Engineer: The target is a GAF domain-containing protein from Nocardia.

Target sequence: MCLPAPRAVRPIETAGEPDCRRIAAAISAALPGRPAVGIAAVGAGRLESGGAASNSRAHLLEDTQLIHLGGPVRDAAAGGRPILVADMALETQWDNDFRREVQMLGARSLFCQPVTAASEVVGVITLYGSRPNAFHAAAPDLLRPFRVTVTDALIRLHTSER

Starting minibinder: MSEVRRIAQADPDFLYGSLELFGRVAAIGGLSDADKAAFNEGSRIPDPLEFLMNTEPLYEKAKDRLAR

Folding the sequences together gives this model.
């Protein structure tokens, strides 16, 4: 598989992934509680890679979403609708290993916002909360200032050849 | 010092959750026999934080092989 390190010397070839990490960090810094933030790319309703992350906690949380066959990021990517997890400890719809690992990594609540371009889900923004009920129905409003920027970065990432 | 180390120093659940994730990916991933042996040697380190730091590069390698 193509490794991204050699591409760092070409500005257009670094498009998307470094931008998504920077945007994830900006979202984290702008929100109350400074939640860990992931931005995962989606193609054809499926996760394509581990998500860009605002910090190392988000990095490992995004990896957990990638390596398990189920999870809220995968469900948001497939369904195209936001998913609010009030308390991962109380969920029953994803397997026990996934739910335990997410909680050990420090997430009790999650909010997953699918991002669409041209009627296709191109990615998922995930907010990870350390306490139950960190997010509620207003979470989409908190993300609104970032929607165009995230969408543009994801489009650039998808248009970069592999 | 990596940010994973910094977080794990202050958060035992994160430390052991990270080690569980690392072990899961190493078991599934396409690591070479030499890299698997290196991971197993790291897993024998008594200090779990040192174990984490020793295995983090192997975790990233295994994950990249799975993510294709």
């Amino acid at each position: 598989m193509c490794l991204p390190a050699p591409r760092a010397v070409r500005p257009i070839e670094t498009a998307g992934e470094p931008d998504c990490r920077r945007i994830a960090a900006a979202i984290s810094a702008a929100l109350p509680g400074r939640p860990a933030v992931g931005i995962a790319a989606v193609g054809a309703g499926r996760l394509e890679s581990g998500g860009a992350a605002s910090n190392s906690r988000a990095h490992l949380l995004e990896d957990t979403q990638l390596i398990h066959l189920g999870g809220p990021v995968r469900d948001a990517a497939a369904g195209g609708r936001p998913i609010l997890v009030a308390d991962m400890a109380l969920e029953t719809q994803w397997d026990n290993d996934f739910r335990r690992e997410v909680q050990m990594l420090g997430a009790r609540s999650l909010f997953c916002q699918p991002v669409t371009a041209a009627s296709e889900v191109v990615g998922v923004i995930t907010l990870y909360g350390s306490r139950p009920n960190a997010f509620h129905a207003a979470a989409p409003d908190l993300l609104r200032p970032f929607r165009v920027t995230v969408t543009d970065a994801l489009i650039r990432l998808h248009t970069s050849e592999r | 010092m990596s940010e994973v180390r910094r977080i794990a120093q202050a958060d035992p659940d994160f430390l052991y959750g990270s080690l569980e994730l690392f072990g899961r990916v190493a078991a599934i991933g396409g690591l070479s026999d030499a890299d698997k042996a290196a991971f197993n040697e790291g897993s024998r380190i008594p200090d779990p934080l040192e174990f984490l730091m020793n295995t983090e590069p192997l975790y990233e390698k295994a994950k990249d092989r799975l993510a294709r």

Analyst: All structures and binding outcomes here are predicted, not measured.

Engineer: What does R68Q do at the binder's C-terminus?

Analyst: Predicted binding is about the same. Neither arginine nor glutamine keeps a lasting contact with the target from this loop position, and the starting design remains the reference.

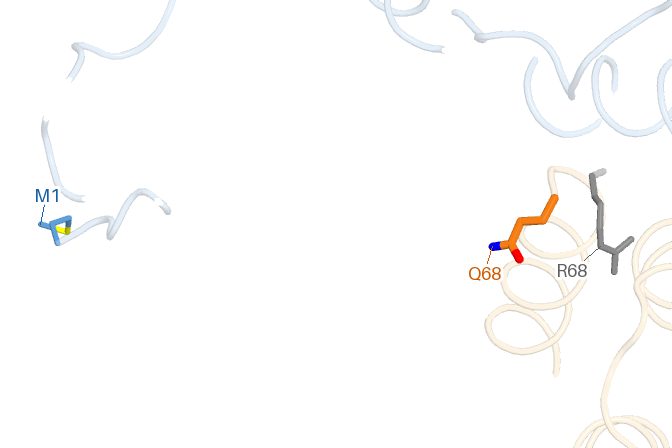
R68Q is shown with target M1, with the old side chain gray, the new one orange and the target blue. Only one of the repeated predictions is pictured each time, with dashes for its possible hydrogen bonds; the text counts only contacts that most of the models share.

Engineer: What about G17Q, in helix 2?

Analyst: That variant is expected to be a far weaker binder. Glycine only grazes target M104 and L105, and with glutamine the binder cannot be placed reliably. The helix probably lies too close to the target here to accommodate a long side chain.

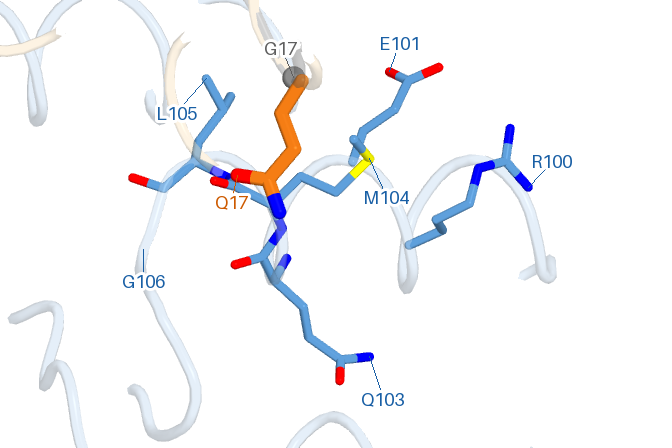
G17Q is overlaid on the earlier pose, near target E101, M104 and L105.

Engineer: And D13L, in the same helix?

Analyst: It is computed to be neutral. Aspartate rests against target M104, while leucine just brushes it, so the added hydrophobic surface seems to go unused.

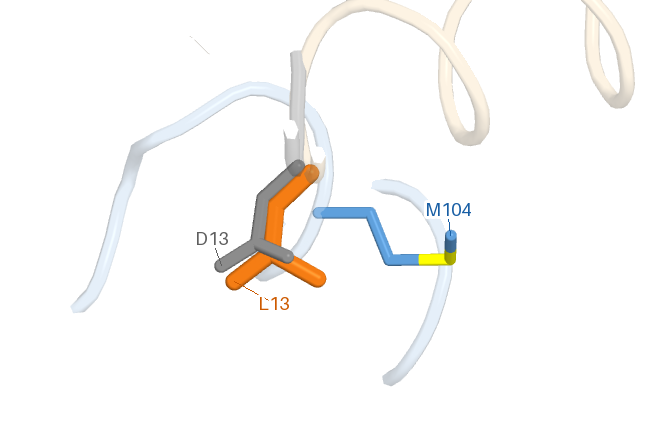
D13L is shown beside target M104.

Engineer: How does F14R fare, one position along?

Analyst: It is expected to reduce affinity sharply. Phenylalanine packs against target R57, L60 and L105, and its backbone hydrogen-bonds to that of target M104. Arginine yields no dependable binding arrangement, plausibly because it brings a positive charge up against leucines and another arginine.

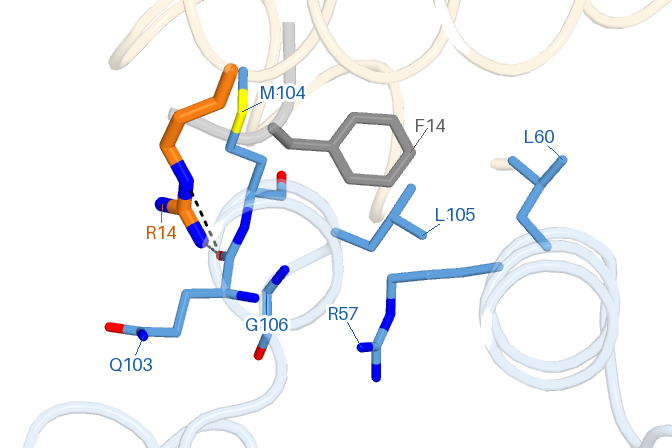
F14R is shown with target R57, L60, M104 and L105.

Engineer: What happens with F14K?

Analyst: Predicted binding is far weaker, and the binder's placement is uncertain. Lysine is slimmer than arginine, but it too offers a flexible, charged chain where the site appears to favor a nonpolar ring.

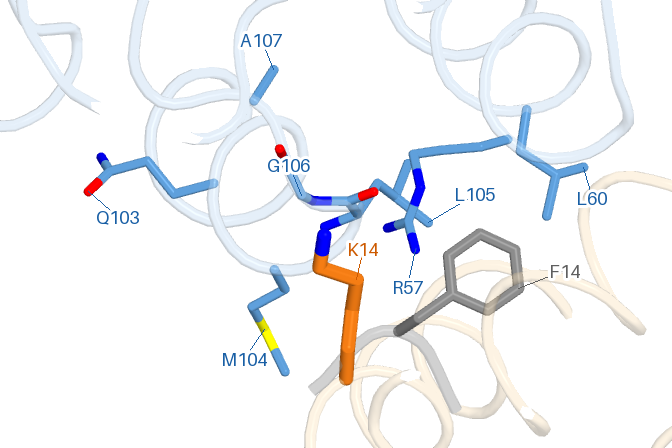
F14K is overlaid on the earlier pose, among target R57, L60, M104 and L105.

Engineer: And F14Y?

Analyst: That swap is computed to be strongly unfavorable. Tyrosine lies against target S56, R57 and L60, losing the L105 contact and the backbone bond to M104. Binder E3 also lets go of target N55 and S56, and new packing by binder E20 and L21 does not compensate. The added hydroxyl may keep the ring from seating as before.

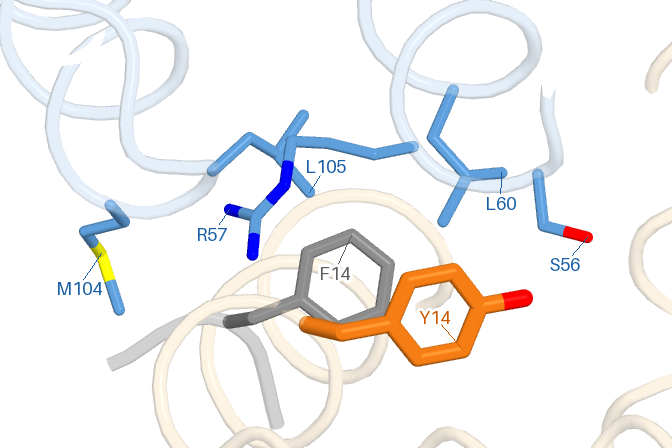
F14Y is shown with target S56, R57, L60, M104 and L105.

Engineer: What does E20I do, further along helix 2?

Analyst: It is expected to enhance affinity, and this variant becomes the reference. Glutamate forms a salt bridge with target R100 but sits near the like charge of E101. Isoleucine gives up that bridge and packs against target E101 and M104, while binder V4 gains contact with target L60. Less repulsion and more nonpolar packing probably outweigh the lost bridge.

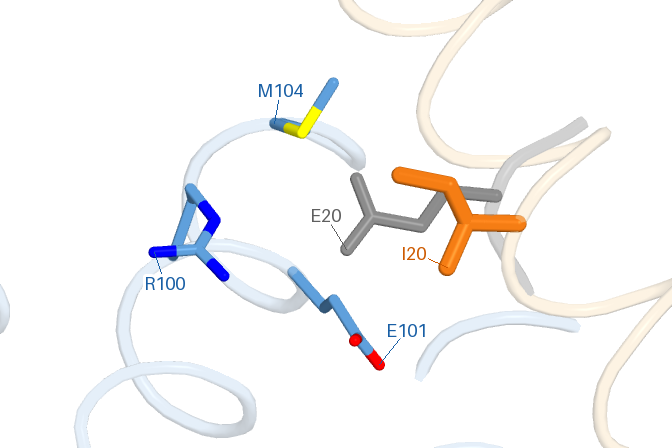
E20I is shown with target R100, E101 and M104.

Engineer: On that background, what about F14Q?

Analyst: The variant is expected to be a much weaker binder, and no reliable pose emerges. Glutamine is uncharged, so charge alone cannot explain this position's sensitivity. Losing phenylalanine's fit against target R57, L60 and L105 is the likelier common cause.

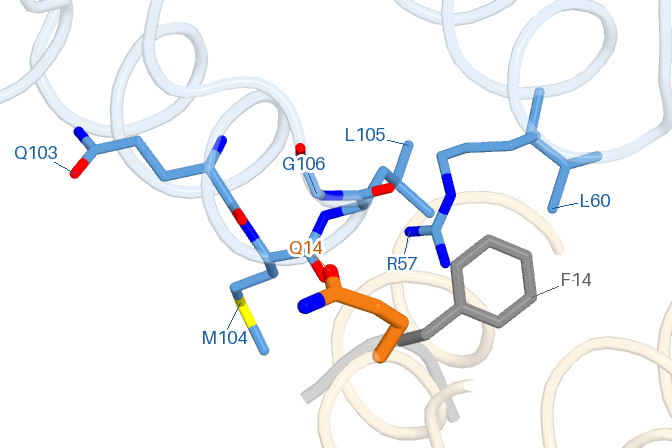
F14Q is overlaid on the earlier pose, near target R57, L60, M104 and L105.

Engineer: How does Y16F, also in helix 2, compare?

Analyst: Predicted binding is essentially unchanged. Either ring only skims target M104, so the hydroxyl appears dispensable. Binder D11 loses its salt bridge to target R57 at no evident cost.

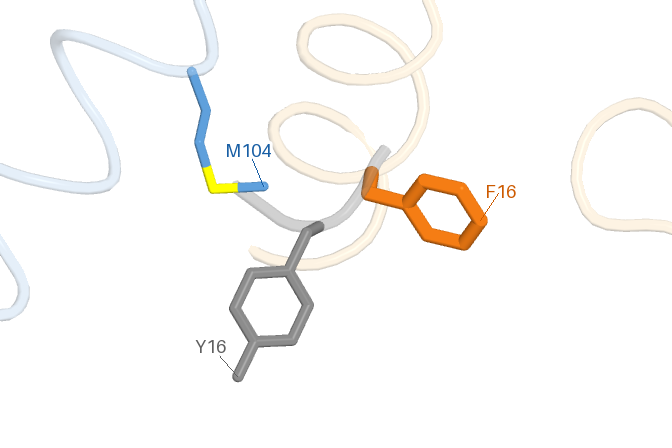
Y16F is shown beside target M104.

Engineer: And F14Y, now with I20 in the binder?

Analyst: It is again expected to reduce affinity greatly. Tyrosine trades the target L105 contact and M104 backbone bond for contact with S56. The whole binder shifts, separating its E3 from target S56 and its V4 from target L60.

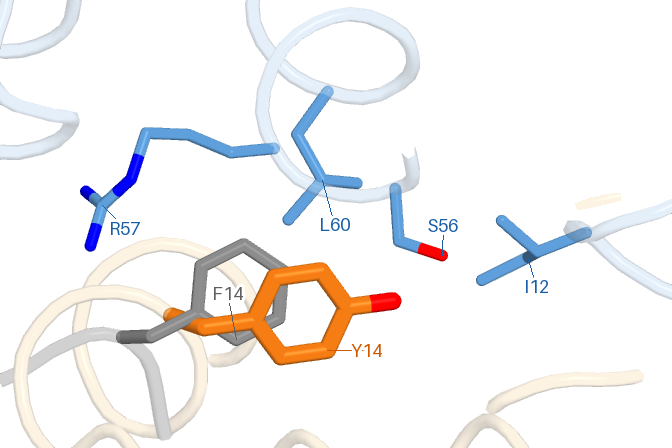
F14Y is shown with target S56, R57 and L60, with the old binder overlaid on the new pose.

Engineer: What comes of F51R, in helix 4?

Analyst: It is computed to be favorable and joins E20I in the reference. Neither residue makes a persistent contact with the target, so the contacts do not explain the gain.

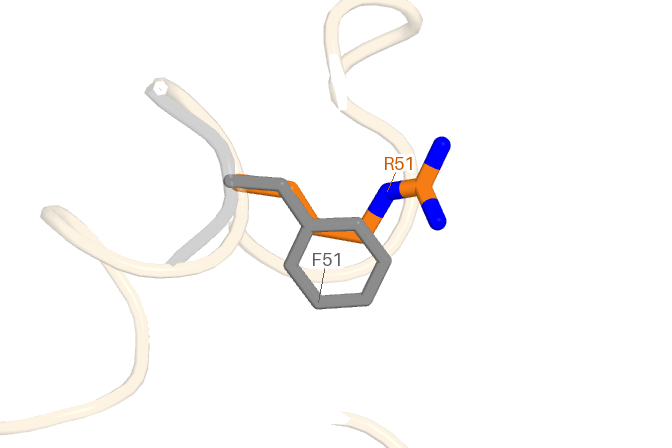
F51R is shown with no target residue near enough to draw.

Engineer: What about D11N, in the loop before helix 2?

Analyst: Expected affinity stays about level, so the reference keeps aspartate. In this background it only grazes target R57, leaving little to lose when asparagine makes no lasting contact.

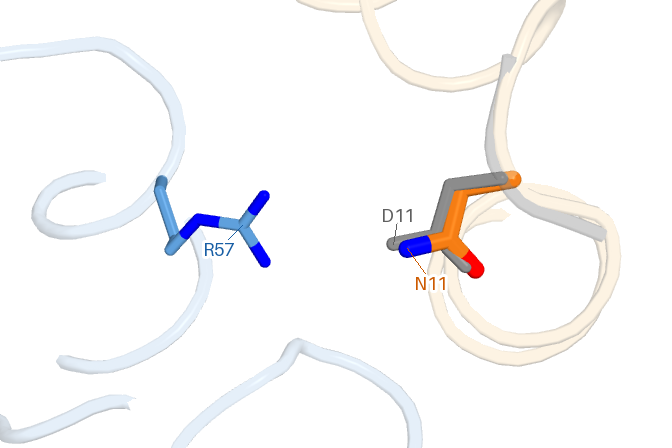
D11N is shown with target R57.

Engineer: How does L21M do, in helix 2?

Analyst: Predicted binding is weaker. Leucine nestles against target L60, D63, T64 and I67, and methionine keeps all but L60. Binder E60 also loses its hydrogen bond to target H59. An unbranched side chain may fill the space beside L60 less well.

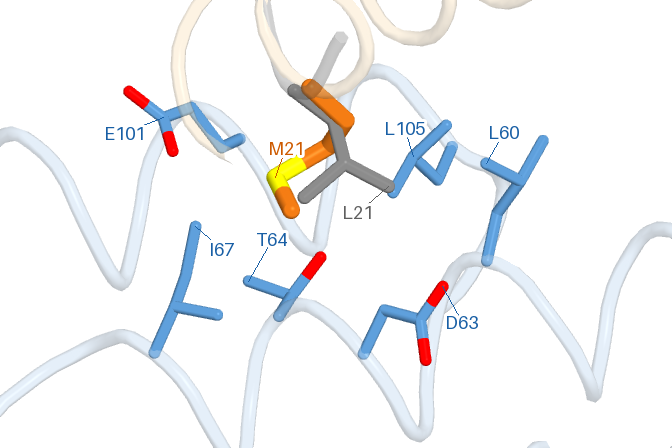
L21M is shown with target L60, D63, T64 and I67.

Engineer: And Y59M, in helix 4?

Analyst: This variant is expected to be a weaker binder. Tyrosine leans on target L60 and hydrogen-bonds to target D63. Methionine does neither, and binder F22 loses its own contact with L60. The ring and hydroxyl seem suited to a spot where nonpolar and charged surfaces meet.

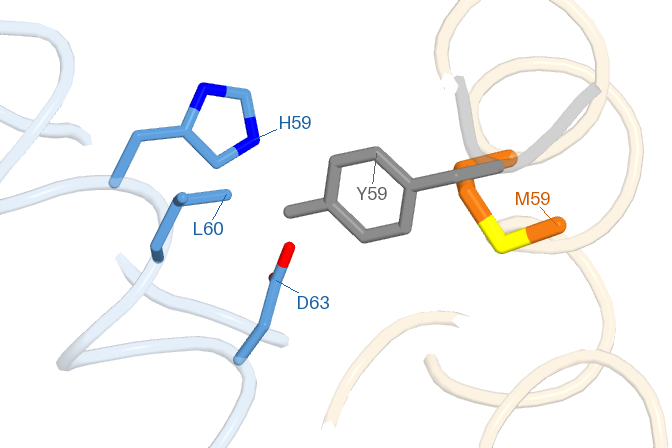
Y59M is shown with target H59, L60 and D63.

Engineer: What does K63S do, a helical turn further on?

Analyst: It is expected to enhance affinity and is carried into the reference. Lysine hydrogen-bonds to target H59 and lies against H59 and D63. Serine instead hydrogen-bonds to target D63, and binder E3 gains a hydrogen bond to target S56. A short donor may be cheaper to hold in place than a flexible lysine.

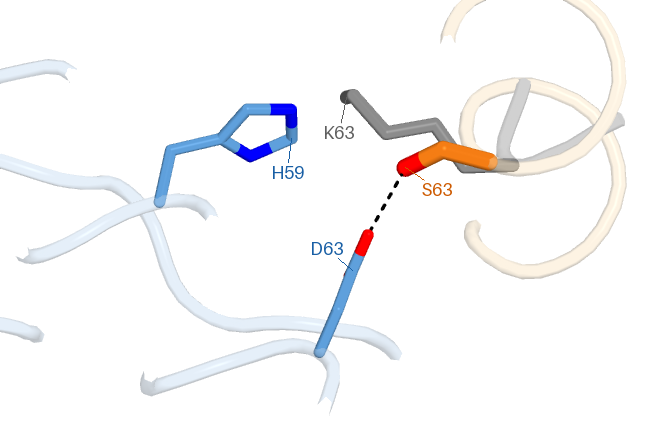
K63S is shown with target H59 and D63.

Engineer: What about L21V?

Analyst: It is computed to be about neutral, so leucine stays. Valine keeps target L60 but loses D63, T64 and I67, perhaps offset by new packing from binder V25 and Y59. The bond from binder E60 to target H59 disappears here too, which suggests that methionine's penalty owes more to losing L60.

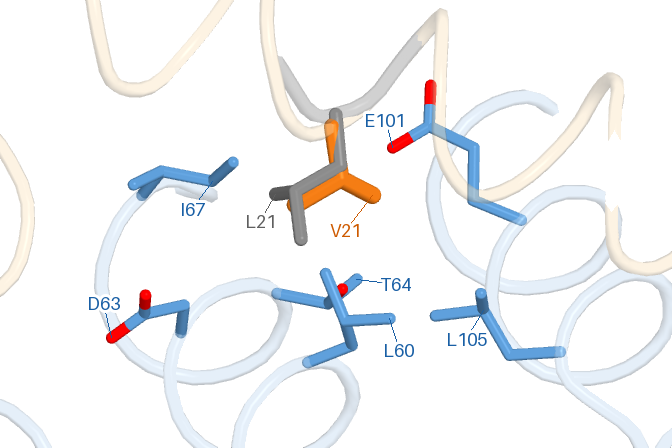
L21V is shown with target L60, D63, T64 and I67.

Engineer: Which design comes out best overall?

Analyst: The one carrying E20I, F51R and K63S. Its predicted binding is far stronger than the starting design's, and its interface is modelled with confidence.

Final sequence: MSEVRRIAQADPDFLYGSLILFGRVAAIGGLSDADKAAFNEGSRIPDPLERLMNTEPLYEKASDRLAR

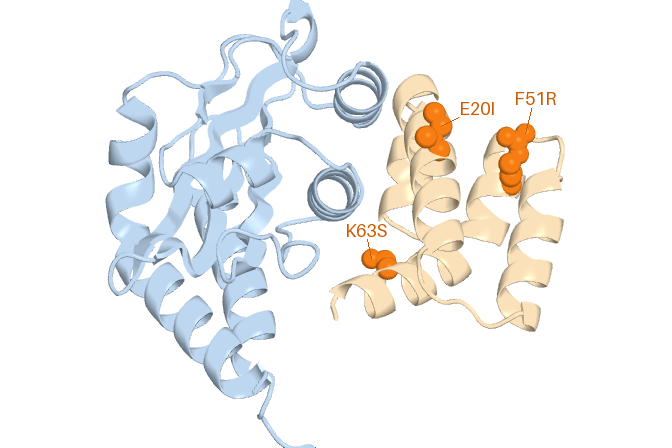
The final complex shows the target in pale blue, the binder in pale orange and the side chains changed from the start as orange spheres.

Engineer: What does this target want from a binder?

Analyst: The predictions favor nonpolar packing around target L60, M104 and L105, supplied largely by helix 2. Binder position 14 prefers phenylalanine over every alternative tried, even tyrosine, and position 17 probably needs to stay tiny. Position 20 does better with isoleucine than with an acid beside target E101. Position 21 suits a branched hydrophobic residue that reaches target L60.

On helix 4, the predictions favor tyrosine at 59 and serine at 63, both hydrogen-bonding to target D63, and arginine at 51 for reasons that remain unclear. Binder R24 forms salt bridges with target D97 and E101, though no swap tests it. The swaps at binder positions 11, 13, 16 and 68 matter little. For predicted affinity, avoid replacing F14, adding bulk at 17, or putting methionine at 21 or 59.